Interviewer: How can a small helical binder suit a surface where exposed aromatic and aliphatic side chains lie among charges of both signs? That is the problem posed by this site on a DUF86 domain-containing protein.

The target sequence is: MLVEKHEQIIQEVLDEIDSALKDSKGLVAHQRRLAFTLSLGAENLLELYFHKQNIMKGGAKLDHRWFKRKKESIFNQLSNQITTPITSVKDLDKFVLLICKIEDNRDELAYGSPTTDIILQKKINLFFELKKVLKC

The starting 74-residue minibinder is: SLSSMSDKELLAYIASLLAAFKEAVANGSSDDSEIIARMLMSVRVLEKRAKDEGSLAALREMSRAIVDMHREAN

Here is the predicted structure of the unmutated complex.
């Protein structure tokens, strides 16, 4: 996928977050859409980072479901997608931890009962922290 | 950009995403969740443009149906 395509998707996710934050009905009115879009954004941020580092293998693609697994399994899957040793990627453990926190409880947010604005704000804050540390 | 698409273009795009979703589910692809996110964002653009409560209610029902479809496939 082209760098421009990742950037376009991330901008669409940012626009969704902004719309949800500005809605007078609160974040819970956007809960299900936020569950899916924050996950999409996180995956695209890491893919964009790997492309900008020029370490993404041809045809490689990340799978958000990996981030529901134990750290060792996640790193094993990521090592298969990049051209350099996984240990050469500075701060990868920090990126992975943030993505795991974004993915945590996503199915409950998508399919379950309404949560709170505080919990949804926390998820949004995690997304912005990920974007900040990736410098994407 | 989703915001630059007309209502007709957005509805056509949503229809194309539905076809892609069915294919992703059939193939066991991780793309199913990404396609749902794109459908929901596209419906949200239409929601922001809606001028009456009937249209808005129909779009919110479409969003619920999209989430329910993903739940049923998983």
């Amino acid at each position: 996928m082209l760098v421009e395509k990742h950037e376009q998707i991330i901008q669409e996710v940012l626009d969704e977050i902004d719309s949800a934050l500005k809605d007078s009905k609160g974040l819970v009115a956007h809960q299900r859409r936020l569950a899916f879009t924050l996950s999409l954004g996180a995956e695209n941020l890491l893919e964009l980072y790997f492309h900008k580092q020029n370490i993404m293998k041809g045809g490689a693609k990340l799978d958000h479901r990996w981030f529901k697994r134990k750290k060792e399994s996640i790193f094993n899957q990521l090592s298969n997608q990049i051209t350099t040793p996984i240990t050469s990627v500075k701060d990868l453990d920090k990126f992975v931890l943030l993505i795991c926190k974004i993915e945590d409880n996503r199915d409950e947010l998508a399919y379950g009962s309404p949560t709170t604005d505080i919990i949804l704000q926390k998820k949004i804050n995690l997304f912005f922290e990920l974007k900040k540390v990736l410098k994407c | 950009s989703l915001s630059s698409m007309s209502d007709k273009e957005l509805l056509a795009y949503i229809a194309s995403l539905l076809a892609a979703f069915k294919e992703a589910v059939a193939n066991g692809s991780s793309d199913d969740s990404e396609i749902i996110a794109r459908m929901l964002m596209s419906v949200r653009v239409l929601e922001k443009r809606a001028k009456d409560e009937g249209s808005l209610a129909a779009l919110r029902e479409m969003s619920r149906a999209i989430v329910d479809m993903h739940r049923e496939a998983n």

Designer: Its second helix lies across the target's Phe36, Thr37 and Leu40, while its third reaches the target's Tyr111. All the structures and binding effects we discuss are computed, and none is measured. Each design adds substitutions to the baseline, the best binder so far.

Interviewer: What happens with L2V/A37E?

Designer: The pair is predicted to be severely damaging, and no reliable complex emerges. In the baseline, binder Leu2 touches target Glu12, and binder Ala37 nestles against the target's Phe36, Thr37 and Leu40. Glutamate probably forces bulk and charge into that largely nonpolar spot, though the valine may contribute.

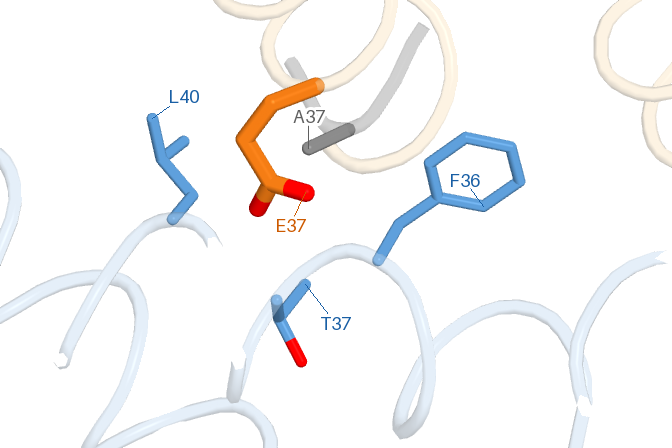
A37E beside target Phe36, Thr37 and Leu40, with the old side chain gray, the new one orange and target residues blue. These views use one predicted model apiece and draw its polar contacts as dashes; some don't hold up in repeat predictions, and the text doesn't count them.

Interviewer: And R38I/E47M?

Designer: Predicted affinity is far lower, again without a trustworthy pose. In the baseline, binder Arg38 rests against target Ile9, near the like-charged Lys5, and binder Glu47 only grazes target Arg33. Both substitutions trade charge for hydrophobicity, but I cannot tell which is responsible.

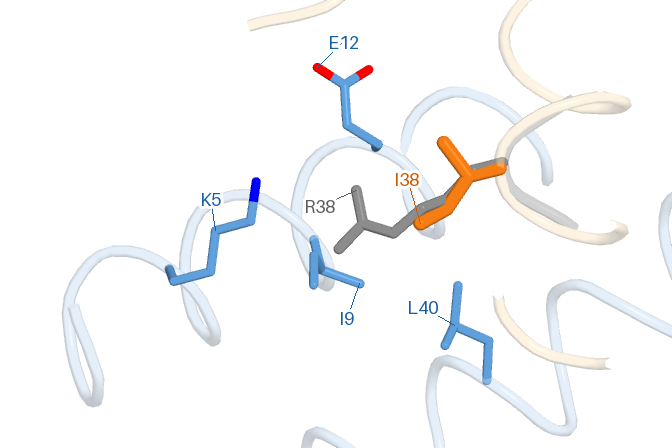
R38I with target Lys5, Ile9, Glu12 and Leu40.

Interviewer: How does S30D/S63N fare?

Designer: It is predicted to bind worse. Binder residue 30 leaves target Asp63 for Arg65, making a backbone hydrogen bond, and binder Asn63 gains a hydrogen bond to target Arg33. Meanwhile, binder Ala37 loses touch with target Thr37. The new aspartate may be repelled by Asp63, disturbing the fit.

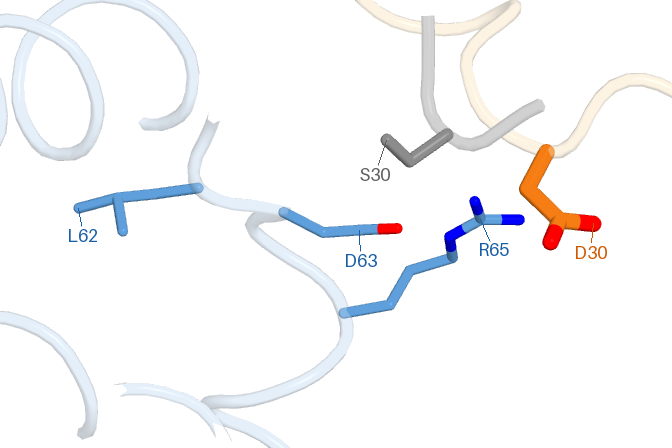
S30D with target Leu62, Asp63 and Arg65.

Interviewer: What about the two lysines of E47K/R60K?

Designer: They are computed to be strongly unfavorable. Binder Lys47 puts a positive charge near target Arg33, where glutamate offered a negative one. Binder Arg60 sat near target Lys25, whereas Lys60 has no lasting partner. Repulsion at position 47 is the likelier explanation.

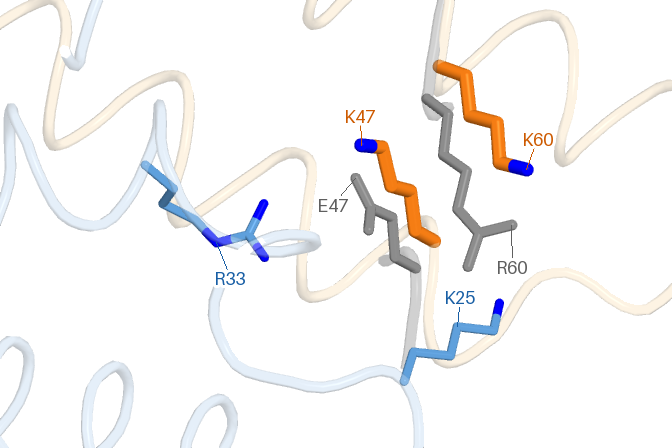
E47K/R60K with target Lys25 and Arg33.

Interviewer: What does S33D/R38L do?

Designer: It is predicted to diminish binding. Binder Ser33 already touched target His64 and hydrogen-bonded to Arg106; aspartate adds a hydrogen bond to His64 and forms a salt bridge with Arg106. However, binder Leu38 gives up arginine's contact with target Ile9, which may outweigh those gains.

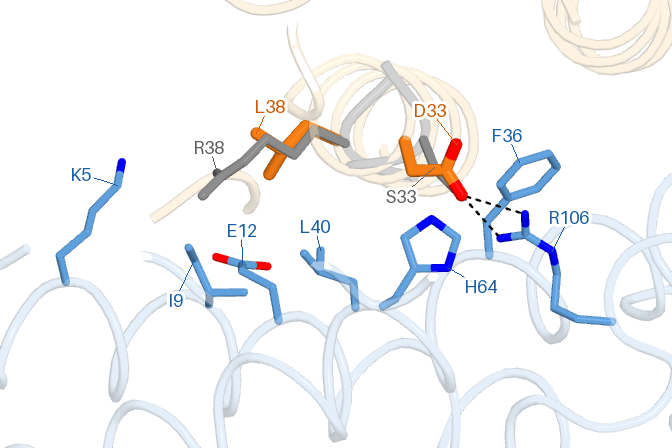
S33D/R38L with target Ile9, His64, Arg106 and nearby residues.

Interviewer: And I36T/R60H?

Designer: This design is predicted to bind better and becomes the baseline. Binder Thr36 meets target Phe36, as isoleucine did. His60 makes no stable contact, removing the positive charge that sat by target Lys25, and binder Arg38 gains a salt bridge with target Glu12. Relieved repulsion cannot be the whole story, since Lys60 also left Lys25, and neither substitution is isolated.

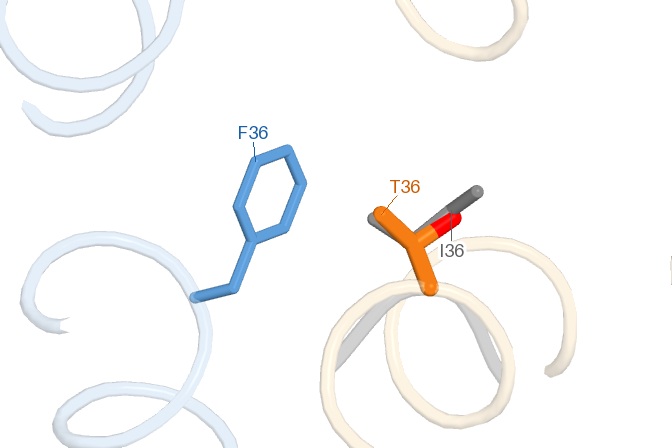
I36T with target Phe36.

Interviewer: What comes of S30D/R38G?

Designer: Predicted affinity is much lower, and the binder has no dependable placement. Glycine removes the side chain linking binder position 38 to target Ile9 and Glu12, and may loosen the helix. Aspartate again replaces the binder serine beside acidic target Asp63, so either could hurt.

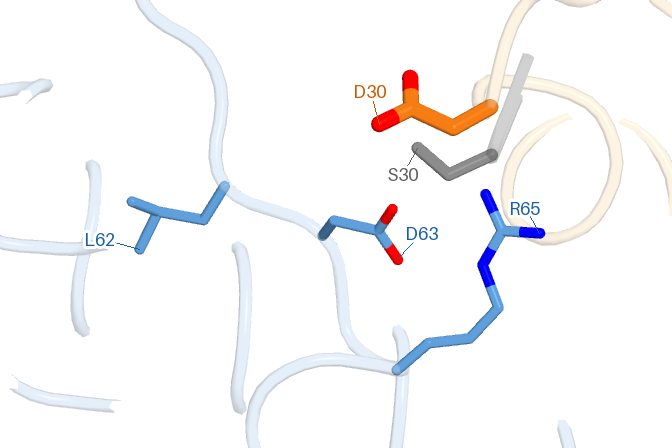
S30D with target Leu62, Asp63 and Arg65.

Interviewer: How about S33D/R44H?

Designer: It is predicted to be advantageous, and both substitutions are carried forward. Binder Asp33 again engages the target's His64 and Arg106. Binder Arg44 had bonded to target Ser19 and Asp23, but lay against the like-charged Arg33. The shorter, mostly neutral histidine instead touches and hydrogen-bonds to target Glu16 and Arg33, plausibly suiting their opposite charges. Asp33's return also points to Leu38 as the earlier liability.

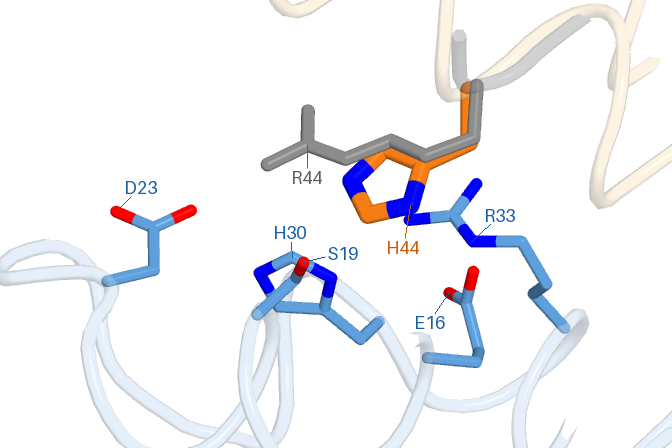
R44H with target Glu16, Ser19, Asp23, His30 and Arg33.

Interviewer: What is the outcome for M41N/R71W?

Designer: It is predicted to bind far worse, with no credible docking. In the baseline, binder Met41 stretches across the target's Glu12, Glu16 and Thr37, and binder Arg71 lies against target Tyr111. Asparagine may be too short and polar to replace methionine, or tryptophan too bulky to fit.

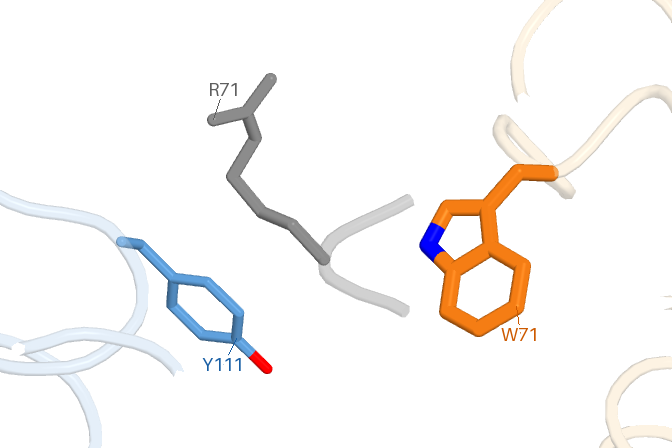
R71W beside target Tyr111, with the variant laid onto the earlier design's pose.

Interviewer: And the glutamines of D33Q/A37Q?

Designer: They are predicted to diminish binding sharply. Binder Gln33 hydrogen-bonds to the target's Ser39, His64 and Arg106, but forfeits the salt bridge. Binder Gln37 adds a hydrogen bond to target Thr37. Yet binder Arg38 loses target Ile9, and binder Met41 loses Glu12 and Thr37, suggesting that the longer side chains prop the helix away.

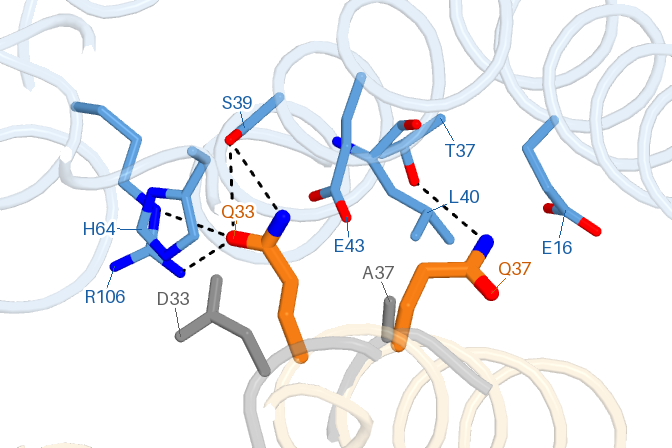
D33Q/A37Q with target Thr37, Ser39, Leu40, His64, Arg106 and their neighbors.

Interviewer: Where does R38H/H70N come out?

Designer: Predicted affinity is higher, making this the new baseline. Binder His38 surrenders the salt bridge with target Glu12, but keeps Ile9 and reaches the target's Leu40. Binder Asn70 preserves histidine's contact with target Phe36 and its hydrogen bond to Tyr111, and now nestles against that tyrosine too. Both may fit more snugly, though their contributions cannot be separated.

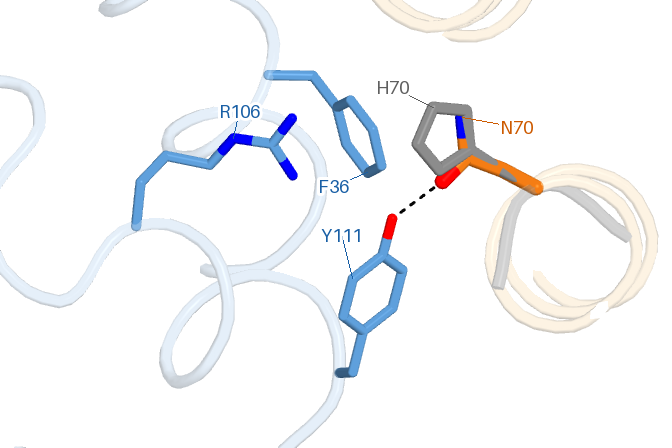
H70N with target Phe36, Arg106 and Tyr111.

Interviewer: What do the leucines of D31L/A37L give?

Designer: They are predicted to be very damaging, leaving the complex's arrangement uncertain. Binder Asp31 only brushes target Lys61 in the baseline, so suspicion falls on Ala37, against the target's Phe36, Thr37 and Leu40. Charged, polar and nonpolar replacements there all accompany large losses, suggesting limited room.

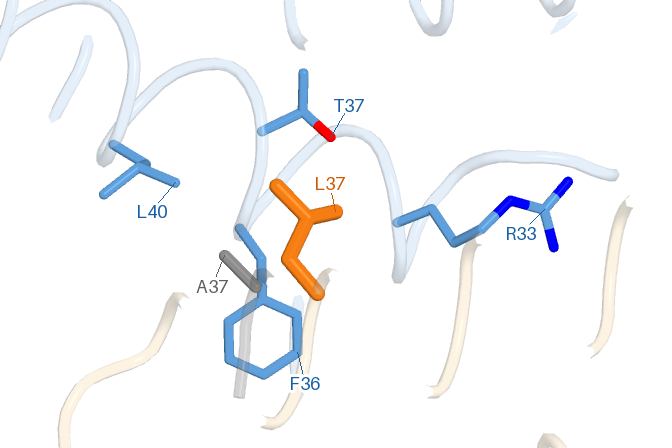
A37L with target Arg33, Phe36, Thr37 and Leu40.

Interviewer: And D31N/N70L?

Designer: That design is computed to be highly unfavorable. Binder Asn31 loses the faint contact with target Lys61. Binder Leu70 still touches target Phe36 and Tyr111, but its side chain cannot hydrogen-bond to the tyrosine. That bond may matter, although the charge removed at position 31 could too.

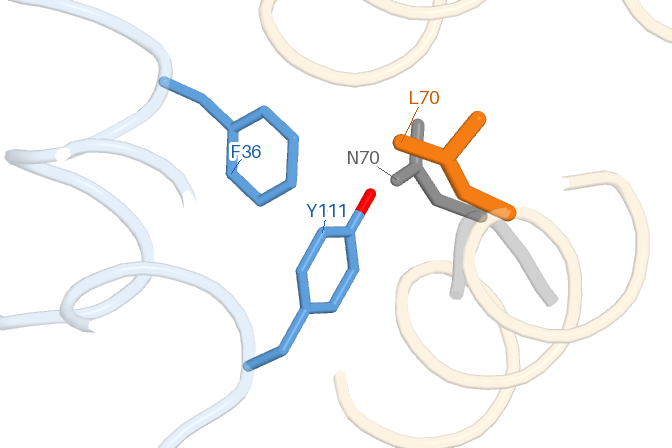
N70L with target Phe36 and Tyr111.

Interviewer: How does K48S/N70W compare?

Designer: It is predicted to bind worse. Binder Trp70 spreads beyond target Phe36 and Tyr111 to Asp107 and Ala110, but drops the hydrogen bond to Tyr111. Binder Ser48 loses lysine's hydrogen bond to target Ser19. Broader contact apparently fails to repay those polar losses.

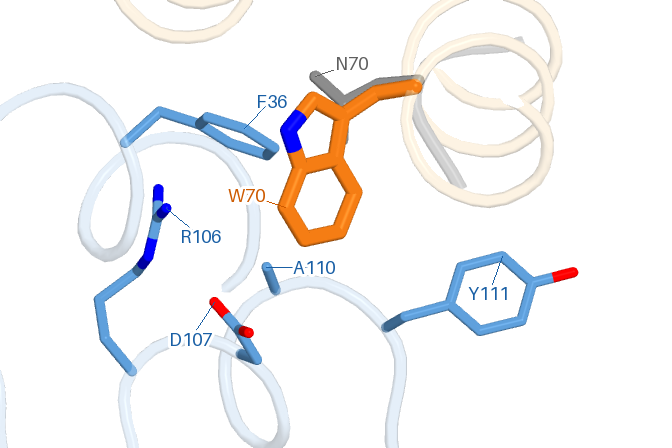
N70W with target Phe36, Arg106, Asp107, Ala110 and Tyr111.

Interviewer: What about S1P/L2M?

Designer: It is predicted to be tolerated, with essentially no change, so the baseline stays. Binder Pro1 skims target Gln8 and Glu12 as serine did, and Met2 takes over leucine's contact with Glu12. This terminal loop seems permissive.

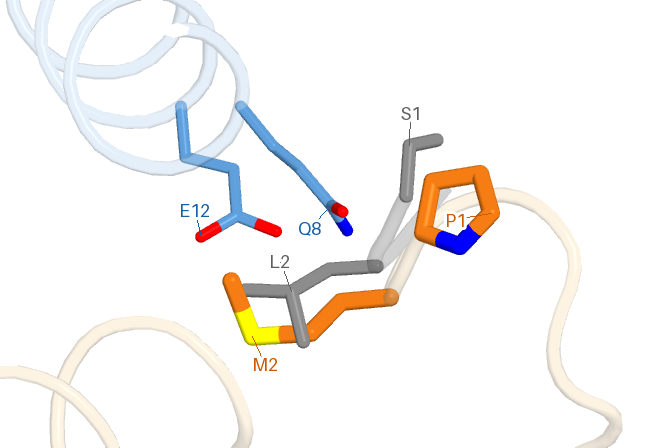
S1P/L2M with target Gln8 and Glu12.

Interviewer: And H38S/L40F?

Designer: Predicted affinity is far lower. Binder Ser38 abandons histidine's contacts with target Ile9 and Leu40. Binder Phe40 keeps leucine's partners, target Arg33 and Phe36, but binder Lys48 and Arg71 lose target Ser19 and Tyr111, despite a new salt bridge from binder Glu47 to Arg33. Serine may leave a gap, or phenylalanine may shift the binder.

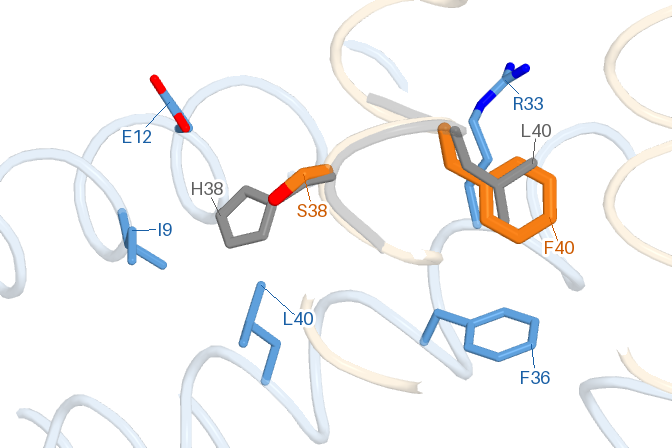
H38S/L40F with target Ile9, Glu12, Arg33, Phe36 and Leu40.

Interviewer: What happens with H44Y/K48R?

Designer: It is computed to be unfavorable. Binder Arg48 keeps the hydrogen bond to target Ser19. Binder Tyr44 still touches target Arg33, but exchanges histidine's hydrogen bonds to Glu16 and Arg33 for one to His30. The longer ring may overshoot the charged pair.

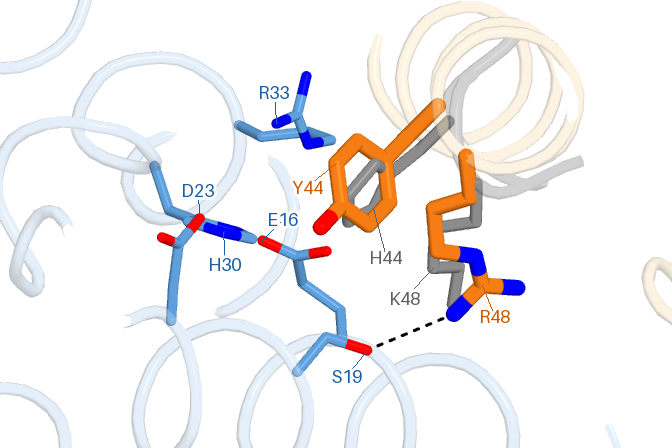
H44Y/K48R with target Glu16, Ser19, Asp23, His30 and Arg33.

Interviewer: How does S1K/S30T do?

Designer: Predicted affinity is about the same, and the baseline is retained. Binder Lys1 only grazes target Glu12. Binder Thr30 stays against target Asp63 without serine's hydrogen bond, suggesting that this bond is dispensable.

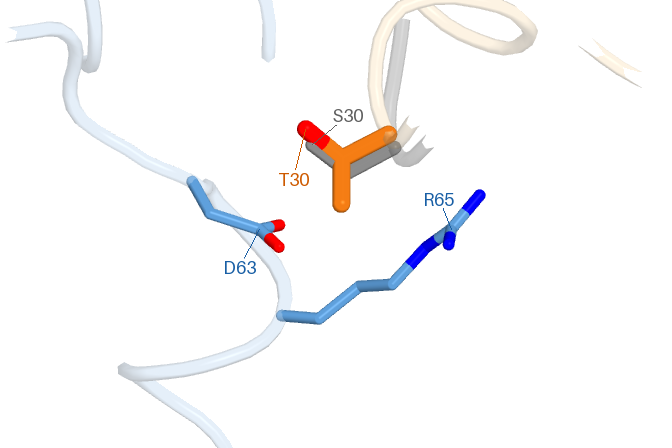
S30T with target Asp63 and Arg65.

Interviewer: And M41L/H44Y?

Designer: The pair is predicted to diminish binding. Binder Leu41 keeps target Glu16 and Thr37 but no longer reaches Glu12. Binder Tyr44 lies against the target's Ser19, His30 and Arg33 without histidine's hydrogen bonds, and binder Lys48 loses its bond to Ser19. Tyrosine is again suspect, though leucine may share the blame.

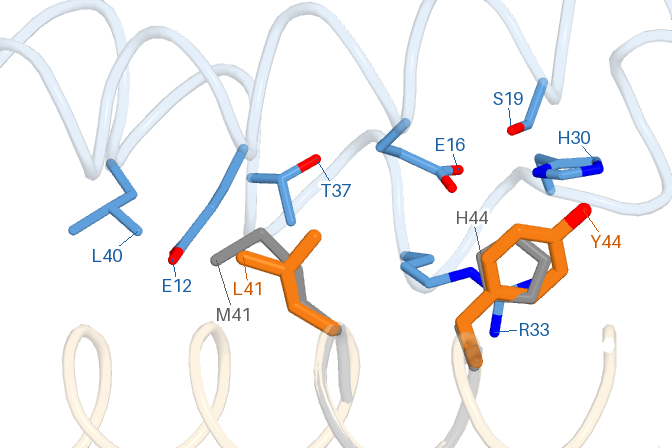
M41L/H44Y with target Glu12, Glu16, Ser19, His30, Arg33, Thr37 and Leu40.

Interviewer: Which design is best overall?

Designer: The one carrying S33D/I36T/R38H/R44H/R60H/H70N. It is predicted to bind far better than the starting design, with a confidently modelled interface.

Its sequence is: SLSSMSDKELLAYIASLLAAFKEAVANGSSDDDEITAHMLMSVHVLEKRAKDEGSLAALHEMSRAIVDMNREAN

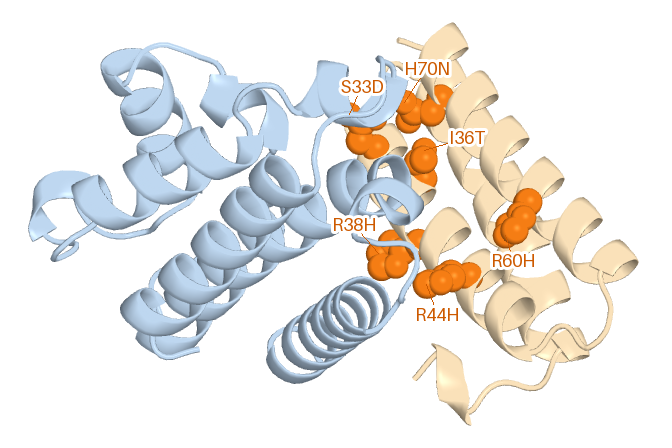
The whole final complex, with the target pale blue, the binder pale orange and side chains that differ from the start as orange spheres.

Interviewer: So what does this target want from a binder?

Designer: The predictions favor a closely seated second helix, with a small alanine at binder position 37 against the target's Phe36, Thr37 and Leu40. Around it, they favor binder Thr36 and Leu40 against target Phe36, a long, flexible Met41 reaching Glu12, Glu16 and Thr37, and a histidine ring at 38 covering the target's Ile9 and Leu40.

Among polar contacts, they favor binder Asp33 facing target His64 and Arg106, binder His44 bridging Glu16 and Arg33, and binder Lys48 reaching Ser19. On the third helix, position 70 appears to need a compact side chain that hydrogen-bonds to target Tyr111, with binder Arg71 alongside. The binder's first two positions look flexible.

They disfavor larger residues at binder position 37, tiny or aliphatic ones at 38, tyrosine at 44, aspartate at 30 near target Asp63, and lysine at 47 near target Arg33. Because the substitutions come in pairs, these preferences are inferences, firmest where different designs agree. Added hydrogen bonds or contact area do not appear to pay when they displace the interactions that seat the helix.